# Designing a minibinder for an aminoglycoside phosphotransferase domain

The target is an aminoglycoside phosphotransferase domain-containing protein from Actinomycetes.

Target sequence: MLPMGLSMLWEKTEPEQALRERFGFDRFEAAGEWVGEVLGAVWGIEAAGCGRLVISDQNAIVWVDSDRGPLVVKWSRAQGQFDRLEASAQLLRVLDERGVPVAAPIPAFDARVRVIVDGPACELSLAVLPEVTGDWLDVEDEDAVRAAGACLAELHNALAGYEDDRLIHNDIRPRPTGVPGVPPLGGKQPVHNDFRAANILTQGPKIVAVLDFDELAWGHQVEDLAQAAIYLGTRFTNWQPTSPAVRRTFREGYETVRPLSAAEHQAFEPLLRWYEQHSGF

Starting binder sequence: SLMELAKLLIEKYKFIKRNADGAKKKELMKEFREEVEEEIGEIEEYYIDLKINLDFFKNEENKEEYEEYIEEFEEEAKEFKEIMEELMEENG

All structures here are computed models, and the binding outcomes drawn from them are predictions, not measurements.

## The binding faces of helices 2 and 3

How does I48Y+K81M affect complex formation with the target?

Complex formation is predicted to be disfavoured. Binder Ile48, in helix 2, nestles against the target's Leu9, Asn59 and Ile61, while Lys81, in helix 3, only grazes target Trp10. The mutant cannot be placed reliably, so its contacts are unknown. Tyrosine may be too bulky and polar for the isoleucine's site, but neither replacement is tested alone. The starting design remains the template, the best design so far, from which each mutant is made and against which it is judged.

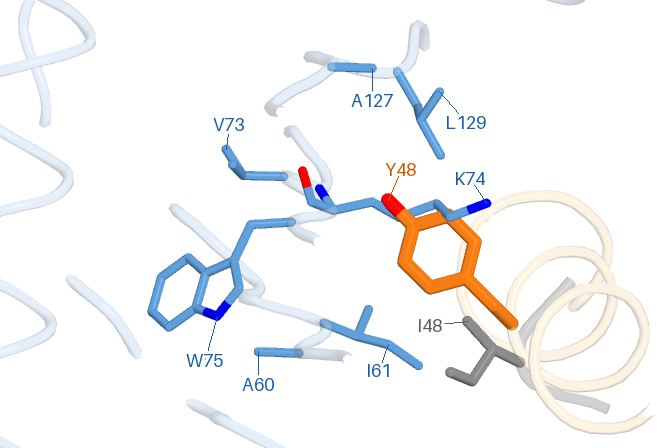
I48Y, with the mutant overlaid on the starting pose, shows the old side chain in gray, the new one in orange and target residues including Ile61 and Lys74 in blue. Only one of the repeated predictions is pictured each time, with dashes for its possible hydrogen bonds; the text follows the consensus of the predictions, so the two can differ.

Is it true that F56G+N62Q would impair recognition of the target?

No, recognition is predicted to improve greatly. At the end of binder helix 2, Phe56 rests against target Val132 and Leu201 and forms a backbone-to-backbone hydrogen bond with target Gly134. Glycine sheds the ring but keeps the bond, and its small size and flexibility may let the backbones meet with less strain.

In helix 3, Gln62 stays against target Trp136 and trades the asparagine's hydrogen bond to target Arg235 for one to the Trp136 backbone. Binder Glu65 also loses its packing against Arg235. Either replacement could account for the gain, and both enter the template.

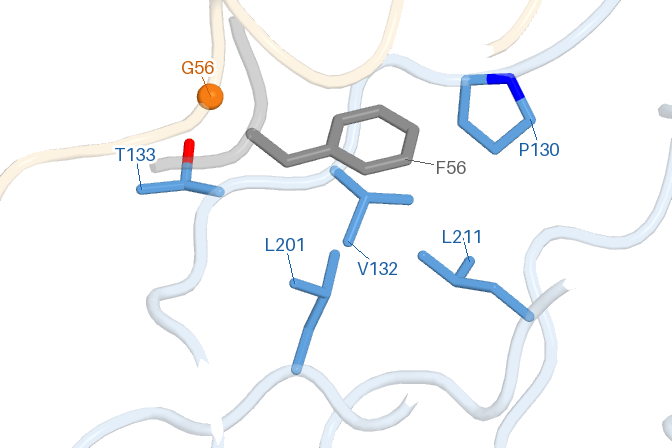
F56G is shown with target Val132, Thr133, Leu201 and Leu211.

Does E67M+E74D help, hurt or make no difference?

It is predicted to be neutral. Both positions lie in binder helix 3. Residue 67 hardly reaches target Met1 as either glutamate or methionine, and shortening Glu74 to aspartate removes most of its contact with target Trp10. Elsewhere, binder Glu44 and Glu45 gain contacts, while binder Phe57 parts from target Leu201. The template is unchanged.

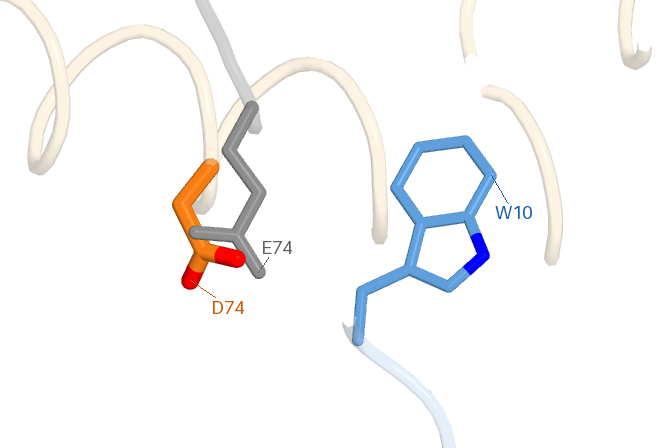
E74D is shown beside target Trp10.

What does Y47M do to complex formation?

Complex formation is predicted to be favoured. In binder helix 2, methionine lies against the same target residues as tyrosine, Leu9 and Trp10. Its flexible, nonpolar chain may fit them better and let the helix settle: binder Glu44 now meets target Leu9 and Ser56, and binder Glu45 gains a salt bridge to target Arg84. Met47 joins the template.

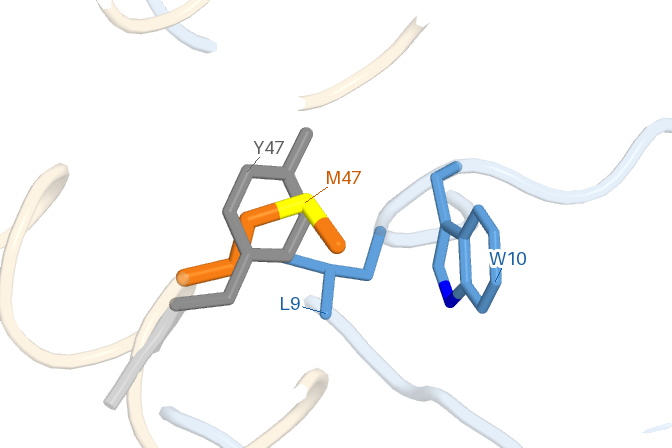
Y47M is shown with target Leu9 and Trp10.

Would G56N+E67R impair recognition of the target?

Yes, recognition is predicted to suffer badly. At the end of binder helix 2, Asn56 touches target Val132 and hydrogen bonds to its backbone, but the glycine's bond to target Gly134 is gone. So is the neighbouring backbone hydrogen bond from binder Lys58 to target Asp135, along with packing against target Leu9 and Phe236. In helix 3, Arg67 gives up only a glancing contact with target Met1, which makes position 56 the likelier cause, though it is not isolated. Neither replacement is kept.

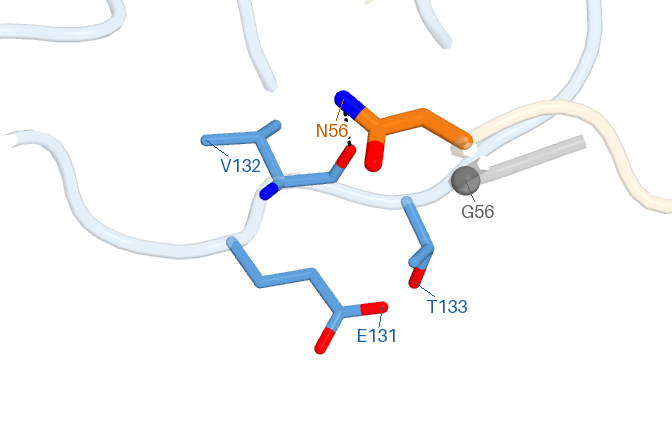
G56N is shown with target Glu131, Val132 and Thr133.

## Around the target's Arg84, Trp10 and Gly134

How would you rate E42G: helpful, harmful or neutral?

The prediction is neutral. Glu42, in binder helix 2, only brushes target Gln81 and Arg84, and glycine makes no lasting contact. The glutamate seems to contribute little, despite its charge being opposite to that of Arg84. The template stays as it is.

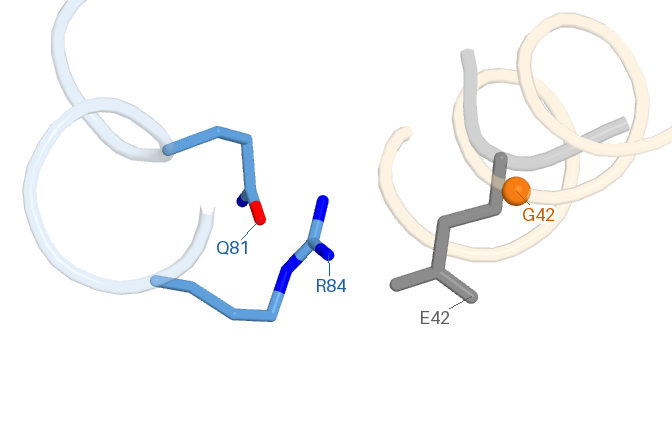
E42G is shown with target Gln81 and Arg84.

What happens to complex formation with E42R+K81Q?

It is predicted to be favoured. In binder helix 2, Arg42 lies against target Arg84 despite their like charges. In helix 3, Gln81 exchanges the lysine's packing against target Trp10 and salt bridge to target Glu11 for a hydrogen bond to Trp10. Binder Glu37, Ile43 and Glu44 also gain contacts with target Gln58, Trp10 and Asn59, respectively. Simple charge pairing does not explain this result, and neither replacement can be credited alone. Both are carried forward.

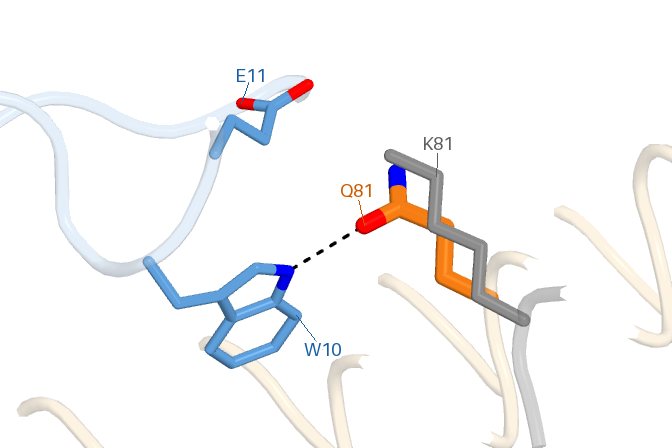
K81Q is shown with target Trp10 and Glu11.

Is it true that G56A+N59Y would impair recognition of the target?

Yes, and the predicted loss is large. Ala56 retains the backbone bond from the end of binder helix 2 to target Gly134. In the following loop, Tyr59 still touches target Asp135 but lacks the backbone hydrogen bond that asparagine makes to it. Binder Lys58 shifts its packing from target Thr133 to Asp135, and binder Glu44 loses its bond to the backbone of target Asn59. Even a methyl group may strain this turn, or tyrosine may distort the loop. The mutant is set aside.

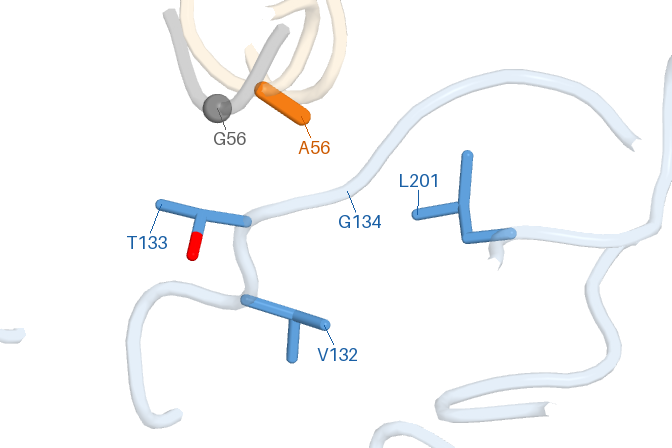
G56A is shown with target Val132, Thr133, Gly134 and Leu201.

Does R42D+A77F help, hurt or make no difference?

It is predicted to hurt severely. In binder helix 2, Asp42 turns a like-charge pairing with target Arg84 into a salt bridge. In helix 3, Phe77 meets target Trp10, as alanine does. However, binder Ile43 and Glu44 both lose contact with Trp10, and binder Glu37 loses its hydrogen bond to target Gln58. The large ring may crowd the tryptophan's other partners, although the aspartate could also be responsible. A new salt bridge does not ensure a better design, and the template is retained.

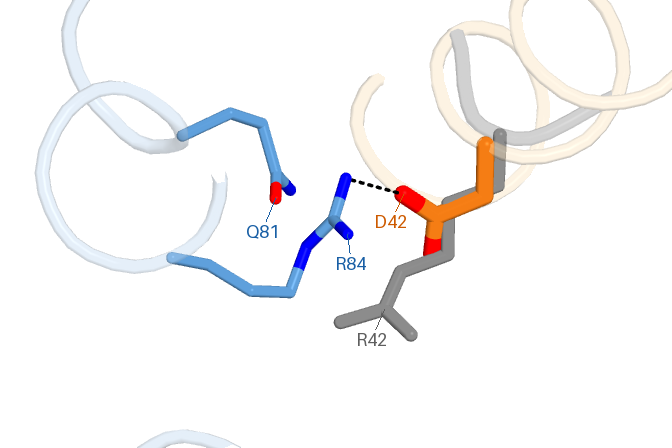
R42D is shown with target Gln81 and Arg84.

How does E67L+E74Q affect complex formation?

It is predicted to leave complex formation about the same. In binder helix 3, Leu67 skims target Met1 just as glutamate does, and Gln74 preserves the contact with target Trp10. Neither negative charge appears necessary. The template does not change.

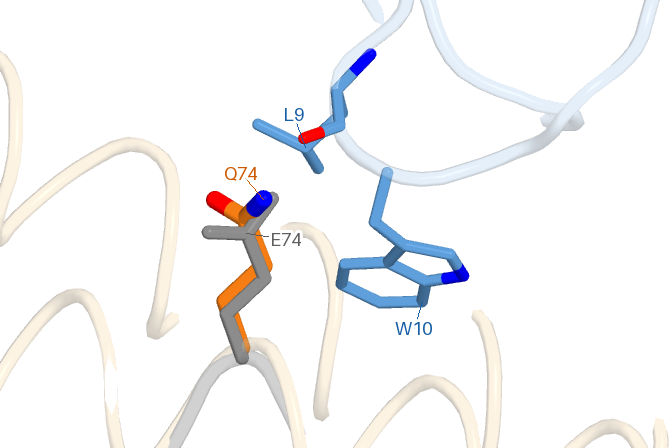
E74Q is shown with target Leu9 and Trp10.

## Around the target's Trp63 and N-terminal segment

Would D55Y+Y66F impair recognition of the target?

No, recognition is expected to hold steady. Near the end of binder helix 2, Tyr55 replaces the aspartate's salt bridge to target Arg52 with a hydrogen bond, and lies against target Arg52, Trp63 and Glu131. The added packing may offset the lost charge pair. In helix 3, Phe66 keeps the tyrosine's contacts with target Trp136 and Phe236, suggesting that the hydroxyl is dispensable. Neither replacement is adopted.

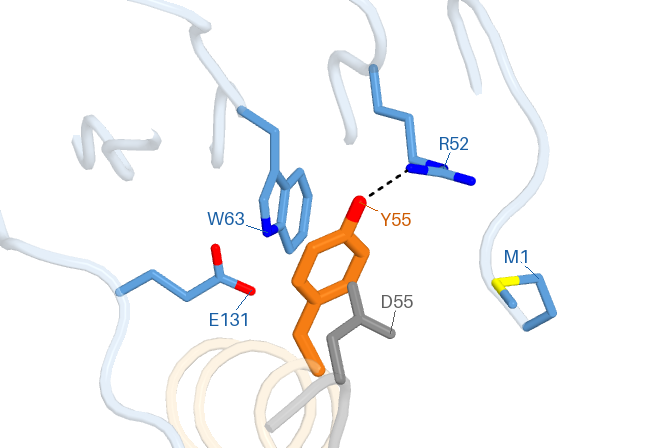
D55Y is shown with target Arg52, Trp63 and Glu131.

Is D55R+K78R helpful, harmful or neutral?

It is predicted to help. Reversing the charge at binder position 55 switches its salt bridge from target Arg52 to Glu131, and the longer side chain leans on target Trp63. In helix 3, Arg78 keeps the lysine's contact with target Trp10, adds a hydrogen bond to that residue's backbone and reaches target Lys12. Arginine's length and hydrogen-bond donors plausibly suit both sites, though their separate contributions are unknown. Both enter the template.

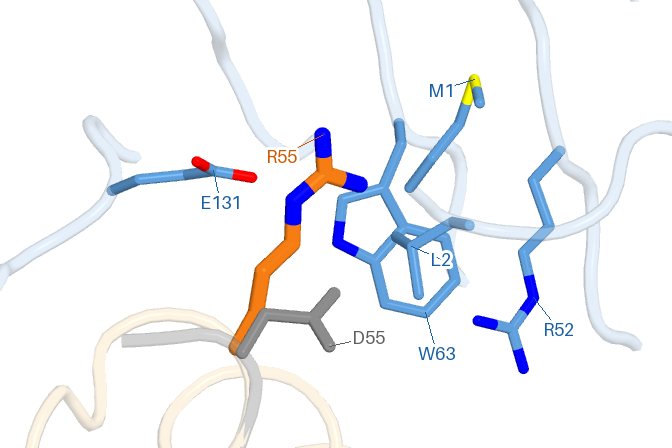
D55R is shown with target residues including Arg52, Trp63 and Glu131.

What does K51E do to complex formation?

Complex formation is predicted to be strongly disfavoured. Lys51, in binder helix 2, lies along target Leu9, whereas glutamate contacts target Leu2 instead. Binder Glu44 also loses Leu9, and the hydrogen bonds from binder Glu37 to target Gln58 and from Glu44 to the target Asn59 backbone disappear. The lysine has no salt bridge to lose, so its long hydrocarbon stem may be what helps seat the helix, though charge could matter too. The template keeps Lys51.

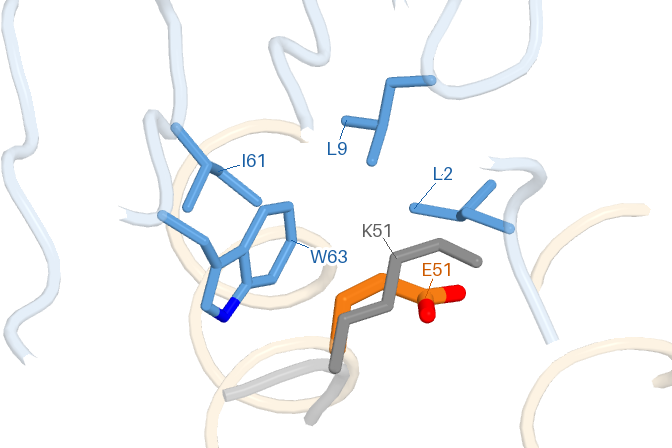
K51E is shown with target Leu2, Leu9, Ile61 and Trp63.

Is it true that I40M would impair recognition of the target?

No, predicted recognition stays level. Ile40, in binder helix 2, is at the limit of contact with target Trp10 and Gln58. Methionine reaches Trp10 more fully, while binder Glu44 loses its packing against target Asp57. The exchange brings no clear benefit, and Ile40 stays in the template.

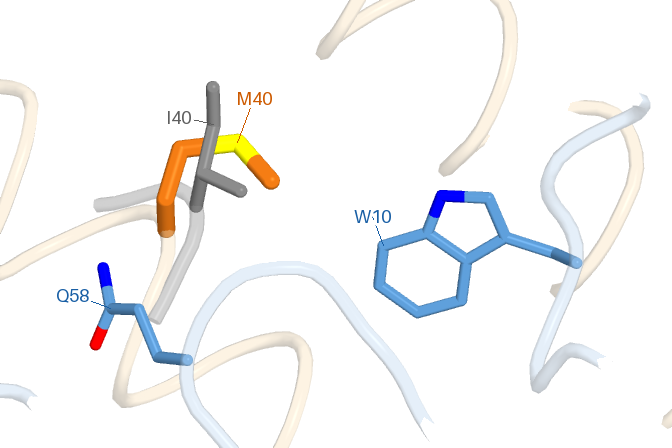
I40M is shown with target Trp10 and Gln58.

## The binder loop and its flanking helices

Does F57M+K58Q help, hurt or make no difference?

The computed effect is neutral. In the binder loop, Met57 keeps the phenylalanine's contacts with target Asp135 and Trp136 but not Leu201. Binder Gln58, like lysine, touches target Thr133 and makes a backbone hydrogen bond to Asp135, an interaction that needs no side-chain charge. Binder Glu65 gains a bond to the backbone of target Thr237. The template is unchanged.

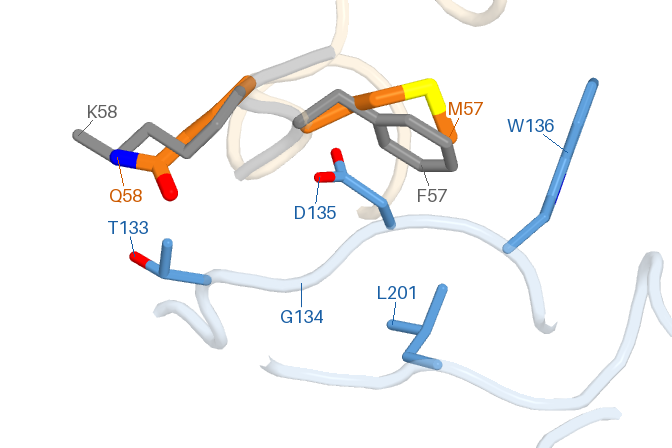
F57M+K58Q is shown with target Thr133, Asp135, Trp136 and Leu201.

What happens to complex formation with R42K?

It is predicted to be essentially unaffected. In binder helix 2, lysine keeps the positive charge but only grazes target Arg84, which arginine approaches closely. Binder Glu38 also loses contact with target Gln81. Arginine itself therefore seems unnecessary here, though it remains in the template.

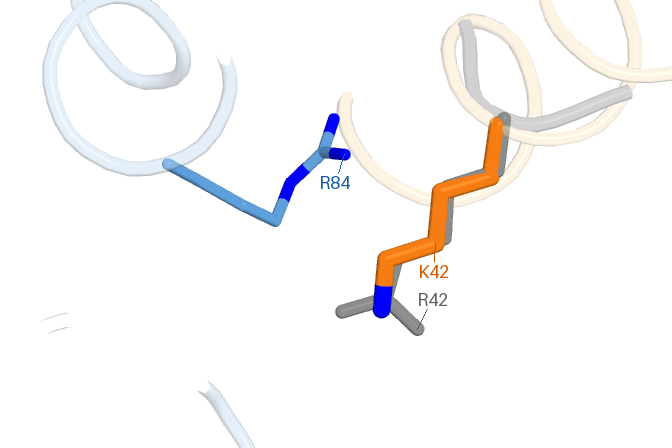
R42K is shown beside target Arg84.

Would K58Q+Y69F impair recognition of the target?

No, recognition is predicted to stay about the same. In the binder loop, Gln58 again preserves the lysine's contacts with target Thr133 and Asp135. In helix 3, Phe69 sits against target Phe236 as tyrosine does, so the ring appears sufficient. Neither replacement is carried forward.

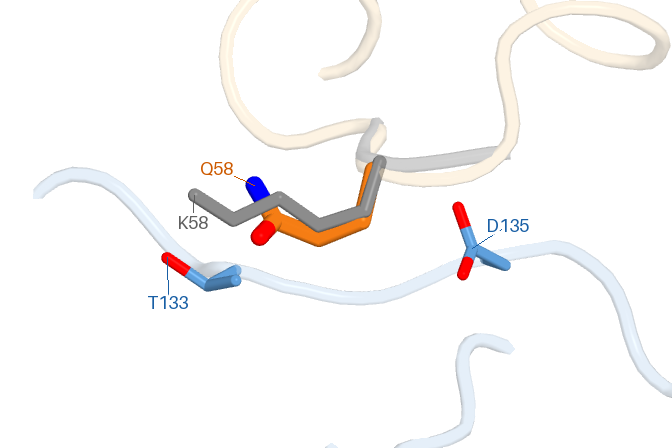
K58Q is shown with target Thr133 and Asp135.

## The whole interface

The best design carries E42R+Y47M+D55R+F56G+N62Q+K78R+K81Q. It is predicted to bind far better than the starting design, and its interface is modelled with confidence.

Final binder sequence: SLMELAKLLIEKYKFIKRNADGAKKKELMKEFREEVEEEIGRIEEYMIDLKINLRGFKNEEQKEEYEEYIEEFEEEAREFQEIMEELMEENG

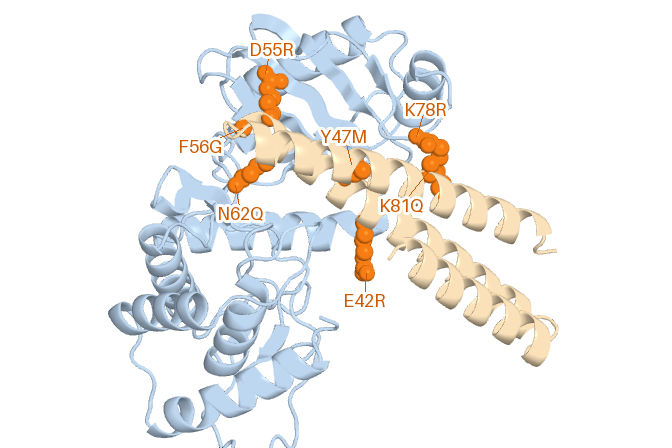
The final complex is shown with the target in pale blue, the binder in pale orange and the side chains that differ from the start as orange spheres.

The predictions favour a binder whose helix 2 fits closely against target Leu9, Trp10 and Ile61, with flexible, nonpolar Met47, aliphatic Ile48 and Ile52, and the long side chain of Lys51. Binder Glu44 hydrogen bonds to the target from Ser56 to Asn59, while binder Glu45 and Asp49 pair with target Arg84 and Lys74. The roles of these acids and Ile52 rest on modelled contacts alone, since none is replaced.

Along target Gly134 to Trp136, the models favour backbone hydrogen bonds, made by binder Gly56, Lys58, Asn59 and Gln62. They also favour Arg55 beside target Glu131, and Arg78 and Gln81 as hydrogen-bond partners for target Trp10, although the replacements at all these sites arrive in pairs. Aromatic rings at binder positions 66 and 69 cover target Phe236, with or without a hydroxyl. Binder positions 40, 57, 58, 67 and 74 tolerate some variation without gain.

The predictions argue most directly against glutamate at binder position 51. With less certainty, because these come from double mutants, they also discourage anything larger than glycine at 56, bulky aromatics at 48, 59 and 77, and aspartate at 42.